The starting design was a 123-residue nanobody set against a largely helical surface of the ATP synthase epsilon chain from Aquifex aeolicus.

Target sequence: MIQVEIVSPQGMVYSGEVESVNVPTVEGEVGILENHMYLMTLLKPGLVYFNGDDKNGIAVTYGVLDVTPQKVLILAEEAYEVGKLPPASKLKEEFEEAVKKMATAQTMEELKEWEKEAEKARTLLELVEKYR

Starting nanobody: EVQLVESGGGLVQPGGSLRLSCAASGFIFNIDSMGWFRQAPGQEREFVALINLRSGRTDYSDSARGRFTISRDNAKNTVYLQMNSLKPEDTGVYFCAATYLPSTRDEEFYFYWGQGTQVTVSS

Folding the sequences together gives this model.
Amino acid sequence: MIQVEIVSPQGMVYSGEVESVNVPTVEGEVGILENHMYLMTLLKPGLVYFNGDDKNGIAVTYGVLDVTPQKVLILAEEAYEVGKLPPASKLKEEFEEAVKKMATAQTMEELKEWEKEAEKARTLLELVEKYR
Amino acid sequence: EVQLVESGGGLVQPGGSLRLSCAASGFIFNIDSMGWFRQAPGQEREFVALINLRSGRTDYSDSARGRFTISRDNAKNTVYLQMNSLKPEDTGVYFCAATYLPSTRDEEFYFYWGQGTQVTVSS
């Protein structure tokens, strides 16, 4: 069993012991098992799921994955139990606004900022569709 | 900003065929899938078929599978629905729709809709 904690600015979203956890990272989806090595990397929007059960889990946005031998710590800017995801209508509006901002971006920095917002909204919308 | 225009509807006898077209224009860069929905008078709108514009993967409702074929021409930004062996219960307004999600049968997750084209199957 491995200890997993998922924390957002609003507090602890998940704390438990599991056989495995899968985490969405910039390096791809990472599966973590007992006796894992140290790892620190960045999250990307997606589903954190446990014990191979990708029908349930905790949606996360951007943040940090910090793995030590006995503890997996996930620090997310936003985290949602799948039953508490934002409404599809809100996510559609956020996605469309981000896409409009990308179309009018005047710098590479501005473009990248709105691309991140678009990817976040699209990913959360896909999760809402999956778990509705 | 994204416009979808359907064409090809009409009156046809049972057992006949029609080919619907949907041309997309405007800011379509990130549209991932397009599909067809239909609505008979007094009924809820229902899913018919979709195609993923990048992979070409398709999905069909049970009523469409085996009789209808969805296809794409990405150079023309156009999606087609070939409808064969038409039945009176296929009568309705057919709507083209587009989504940024890779695949979904649920109209709630479609972002853009055409005005619809009438299909009438009657003897």

Residues are numbered sequentially along each chain, not by an antibody scheme. All structures were computed, and the binding effects estimated from them have not been tested in the laboratory.

The binder's CDR3 loop supplied most of the interface: Tyr100, Leu101, Phe109 and Phe111 covered a patch around target Phe95 and Leu125, while Thr104 and Asp106 engaged target Glu129 and Arg132. From CDR1, Phe27 lay against target Val99 and Ala103, and Asp32 formed a salt bridge with target Arg122.

Round 1 put threonine in place of Ser33 and arginine in place of Pro102, and the modelled interface improved. The proline had only grazed target Arg122 and Glu126. The arginine formed salt bridges with target Glu119 and Glu126 and a backbone hydrogen bond to the latter, apparently outweighing the like charge of nearby Arg122. Binder position 33 made no steady contact either way, so arginine was the likelier contributor, although it was not tested alone. Both mutations were carried forward.

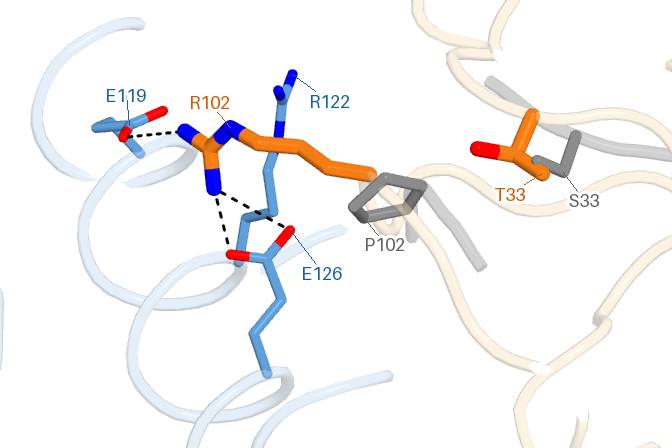
Arginine in place of Pro102 and threonine in place of Ser33, with old side chains gray, new ones orange, and target Glu119, Arg122 and Glu126 blue. These views use one predicted model apiece and draw its polar contacts as dashes; the text follows the consensus of the predictions, so the two can differ.

In round 2, leucine in place of Asn30 left predicted binding about the same. The side chain kept target Val99 but exchanged Phe95 for Met102, and binder Asp32 lost its salt bridge. Any benefit from the nonpolar group may have been offset, and asparagine was retained.

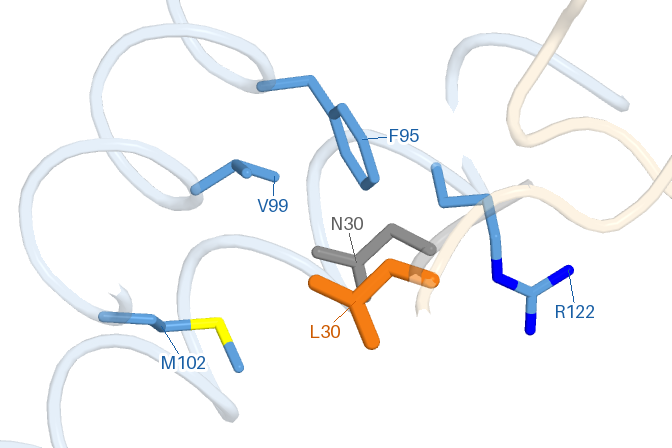
Leucine in place of Asn30, with target Phe95, Val99, Met102 and Arg122.

Round 3 combined glutamate in place of Asn30, proline in place of Glu107 and leucine in place of Phe109; the design was predicted to bind worse. The pose shifted, and the glutamate lost asparagine's contacts with target Phe95 and Val99. Phenylalanine had spanned target Leu125, Glu129 and Arg132, whereas the smaller leucine reached only Glu129. Binder position 107 remained without steady contacts. Either loss of packing could have contributed.

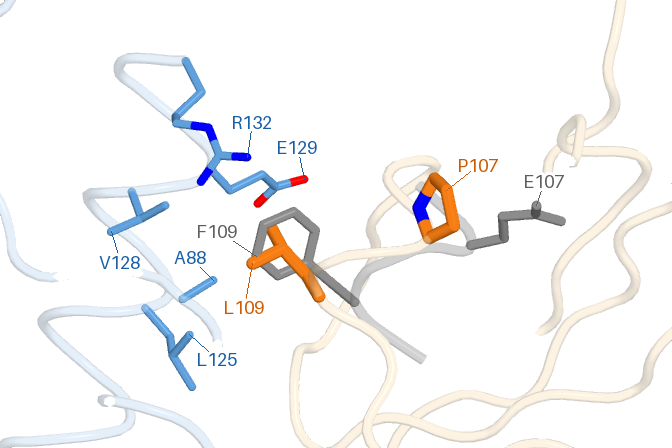
Leucine in place of Phe109 and proline in place of Glu107, with target Leu125, Glu129 and Arg132.

With tyrosine in place of Ser103 and asparagine in place of Thr104, round 4 saw the modelled interface deteriorate sharply. Threonine had hydrogen-bonded to and rested against target Glu129, which serine only brushed. The mutant could not be placed reliably, so disruption of that contact was only a possible cause.

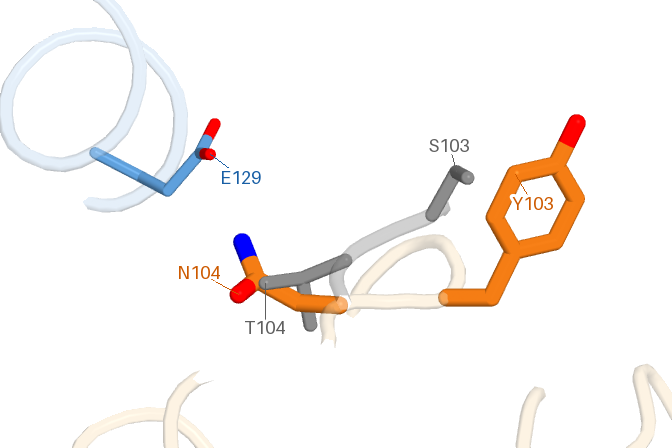
Tyrosine in place of Ser103 and asparagine in place of Thr104, with target Glu129.

Round 5 tested glutamate in place of Phe109, which was predicted to bind far worse. No dependable pose remained. This single mutation suggested that the ring's packing against target Leu125, Glu129 and Arg132 was important, and that a carboxylate was poorly suited to lie beside a leucine and another acid.

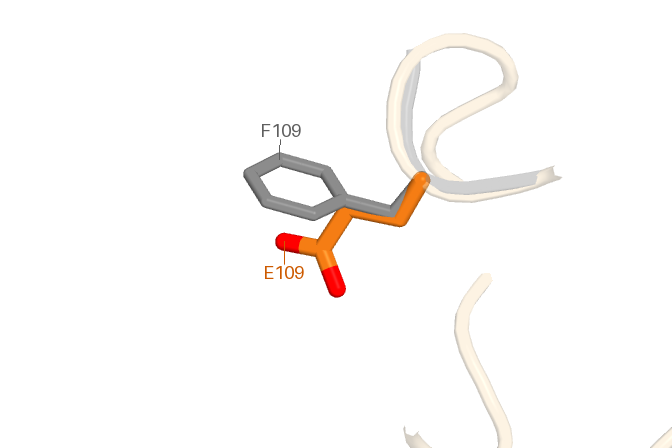
Glutamate in place of Phe109, with the old binder laid onto the new pose and no target residue near enough to draw.

Leucine in place of Tyr100 and tyrosine in place of Phe109 made little difference to predicted binding in round 6. The leucine kept target Phe95 and Leu125 while trading Glu96 for Lys92 and Arg122. The new tyrosine preserved phenylalanine's contacts and added target Val128. Both sites appeared to tolerate replacements that maintained packing, but neither mutation was kept.

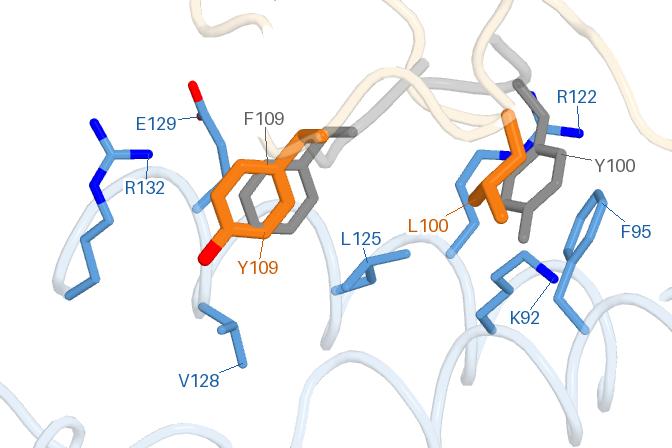
Leucine in place of Tyr100 and tyrosine in place of Phe109, with target Phe95, Leu125, Val128 and their neighbors.

Round 7 introduced serine in place of Asp106, and the modelled interface was essentially unchanged. A salt bridge to target Arg132 became a hydrogen bond, implying that the charge was dispensable here. The best design so far kept its aspartate.

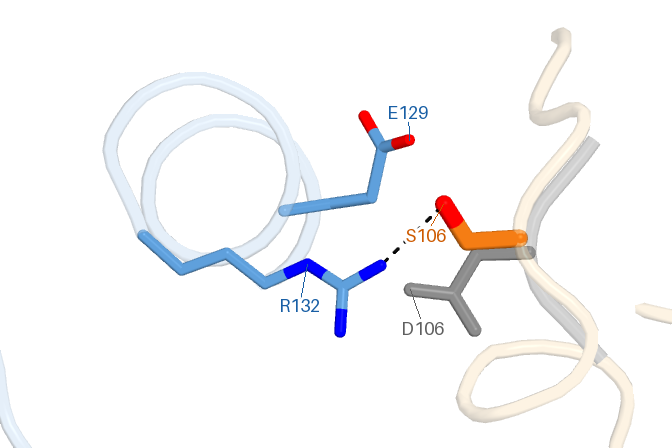
Serine in place of Asp106, with target Glu129 and Arg132.

In round 8, leucine in place of Asn30, arginine in place of Tyr100 and tyrosine in place of Ser103 made the modelled interface deteriorate. The arginine retained target Phe95, reached Val99 and formed a salt bridge with Glu96, but lost Leu125. The leucine left target Phe95 and Val99 for Met102, and the new tyrosine only skimmed target Glu129. The added salt bridge seemingly did not repay the altered packing, though no one mutation could be blamed.

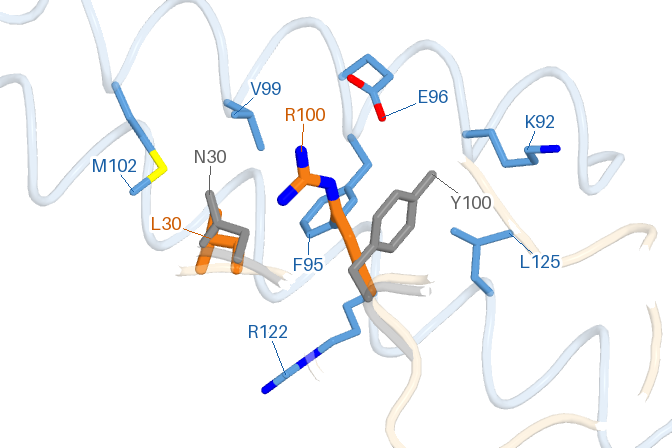
Arginine in place of Tyr100 and leucine in place of Asn30, with target Phe95, Glu96, Val99, Met102 and Leu125.

Round 9 paired phenylalanine in place of Tyr100 with serine in place of Thr104, and predicted binding held level. The ring still covered target Phe95 and Leu125, and serine preserved the hydrogen bond to target Glu129. Tyrosine's hydroxyl and threonine's methyl group thus seemed nonessential. The pair was not adopted.

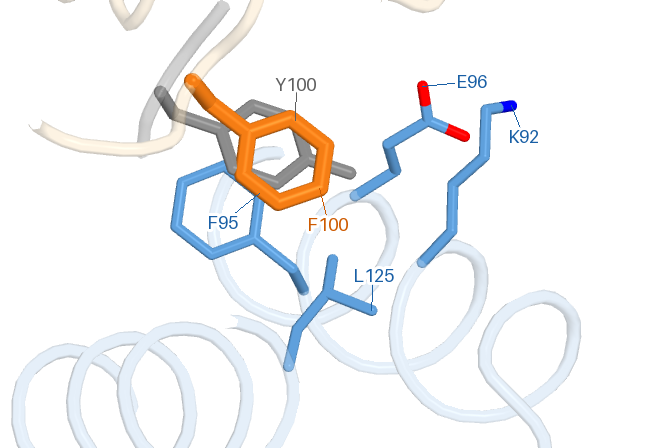
Phenylalanine in place of Tyr100, with target Lys92, Phe95, Glu96 and Leu125.

The round 10 design, with leucine in place of Asn30, aspartate in place of Thr33 and serine in place of Asp106, was predicted to bind worse. The leucine and serine made the same contacts as when each had been neutral alone, pointing to the aspartate or to the combination. Binder Tyr100 and Leu101 lost some packing, but position 33 had no steady target contact that would explain this.

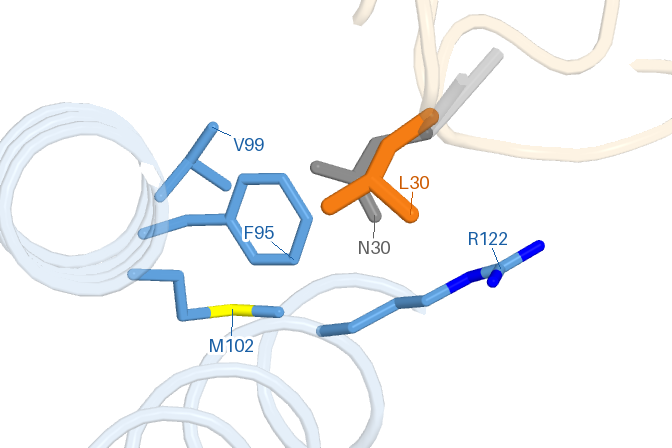
Leucine in place of Asn30, with target Phe95, Val99, Met102 and Arg122.

Round 11 brought methionine in place of Leu101, asparagine in place of Arg102 and isoleucine in place of Phe109, and the modelled interface deteriorated severely. The binder had no trustworthy placement. The mutations removed the charge that paired with target Glu119 and Glu126 and reshaped two side chains resting on target Leu125 and Glu129; their effects could not be separated.

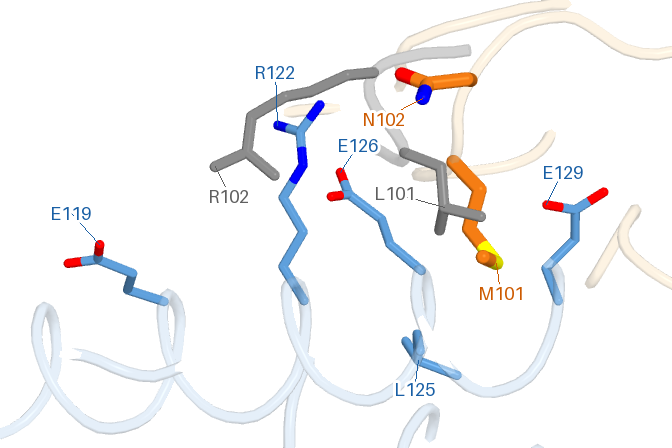
Methionine in place of Leu101 and asparagine in place of Arg102, with target Glu119, Leu125, Glu126 and Glu129.

Phenylalanine in place of Asn30, in round 12, was predicted to bind better. It touched the same target residues, Phe95 and Val99, while binder Tyr112 gained a hydrogen bond to target Glu96. A broad nonpolar ring probably suited this patch better than a small amide, or than leucine, which had lost Phe95. The mutation joined the best design so far.

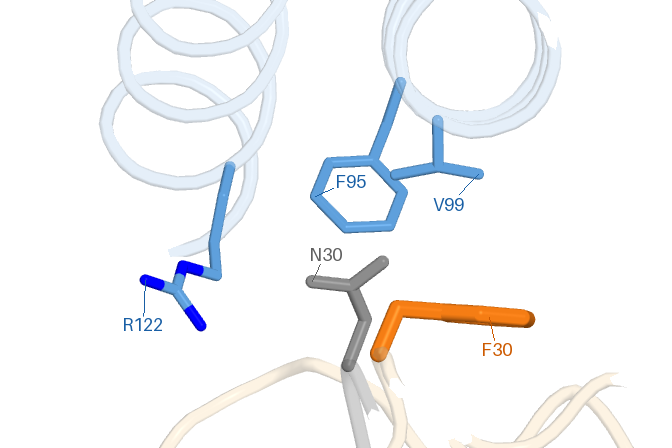
Phenylalanine in place of Asn30, with target Phe95, Val99 and Arg122.

When round 13 put tyrosine in place of Phe30, the modelled interface deteriorated. The ring still met target Phe95 and Val99, but binder Tyr100 and Arg102 lost packing against target Glu96 and Glu126, respectively. The hydroxyl may have been awkward to accommodate in these nonpolar surroundings, and phenylalanine stayed.

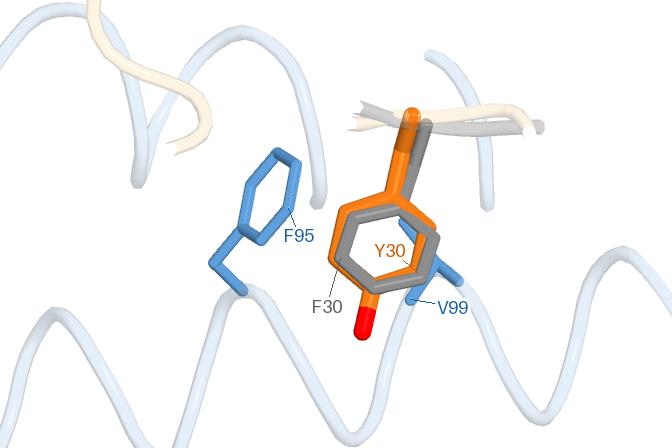
Tyrosine in place of Phe30, with target Phe95 and Val99.

Round 14 combined tyrosine in place of Ser103, asparagine in place of Asp106 and alanine in place of Glu107, and the modelled interface improved slightly. The tyrosine and asparagine scarcely reached target Glu129, alanine made no steady contact, and aspartate's salt bridge to target Arg132 disappeared. Binder Tyr100 regained a backbone hydrogen bond to target Arg122, but the contacts offered no clear explanation. All three mutations were kept. Tolerance of this tyrosine also cast suspicion on binder Asn104 in round 4.

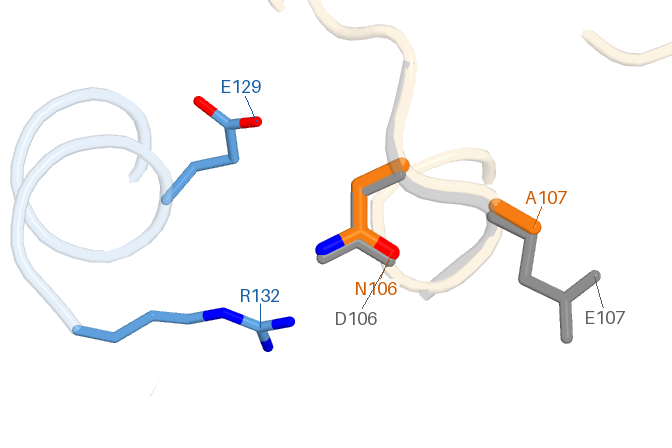
Asparagine in place of Asp106 and alanine in place of Glu107, with target Glu129 and Arg132.

In round 15, isoleucine in place of Phe29 and arginine in place of Phe111 gave a design predicted to bind far worse. Isoleucine lost the ring's contacts with target Val99 and Met102. Arginine formed a salt bridge with target Glu96 but gave up Lys92 and Leu125. Lost aromatic packing at either site, or both, was the likely cause.

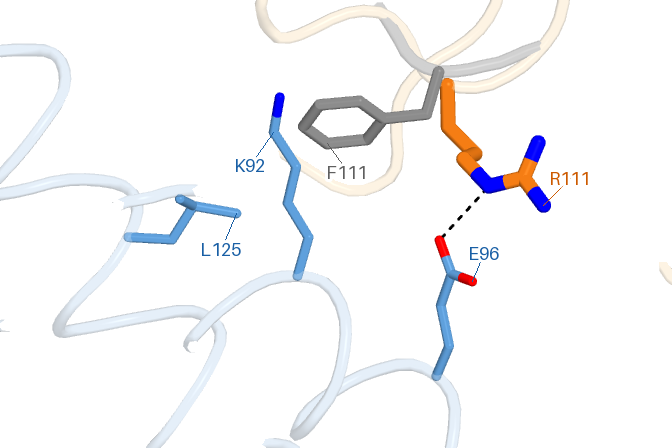
Arginine in place of Phe111, with target Lys92, Glu96 and Leu125.

The best design overall came from round 14 and differed from the start by Phe30, Thr33, Arg102, Tyr103, Asn106 and Ala107. Its interface was modelled with confidence, and it was predicted to bind far better than the starting nanobody.

Final sequence: EVQLVESGGGLVQPGGSLRLSCAASGFIFFIDTMGWFRQAPGQEREFVALINLRSGRTDYSDSARGRFTISRDNAKNTVYLQMNSLKPEDTGVYFCAATYLRYTRNAEFYFYWGQGTQVTVSS

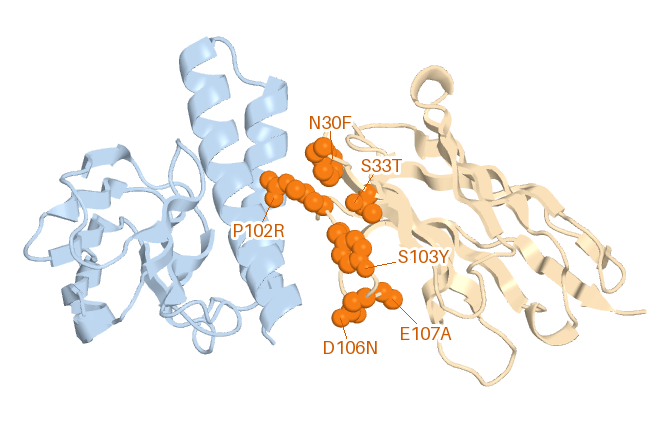
The final complex, with the target pale blue, the binder pale orange and side chains that differ from the start as orange spheres.

Taken together, the predictions favored broad nonpolar coverage of the target's helices. In CDR1, phenylalanines at 27, 29 and 30 surrounded target Val99, with phenylalanine preferred at 30 over asparagine, leucine or tyrosine. In CDR3, the patch around target Phe95 and Leu125 was served by an aromatic residue or leucine at 100, leucine at 101 and aromatic rings at 109 and 111. The favored polar contacts came from binder Arg102 to target Glu119 and Glu126, a small hydroxyl side chain at 104 to target Glu129, and binder Asp32, never varied, to target Arg122. Binder position 106 did not need a charge.

The predictions disfavored trading packing for charge, most clearly with glutamate at binder position 109 and, within combined mutations, with glutamate at 30 or arginine at 100 or 111, even where a new salt bridge formed. Aliphatic replacements at 29 or 109, aspartate at 33 and asparagine at 104 also appeared only in designs predicted to bind worse, although none was tested alone.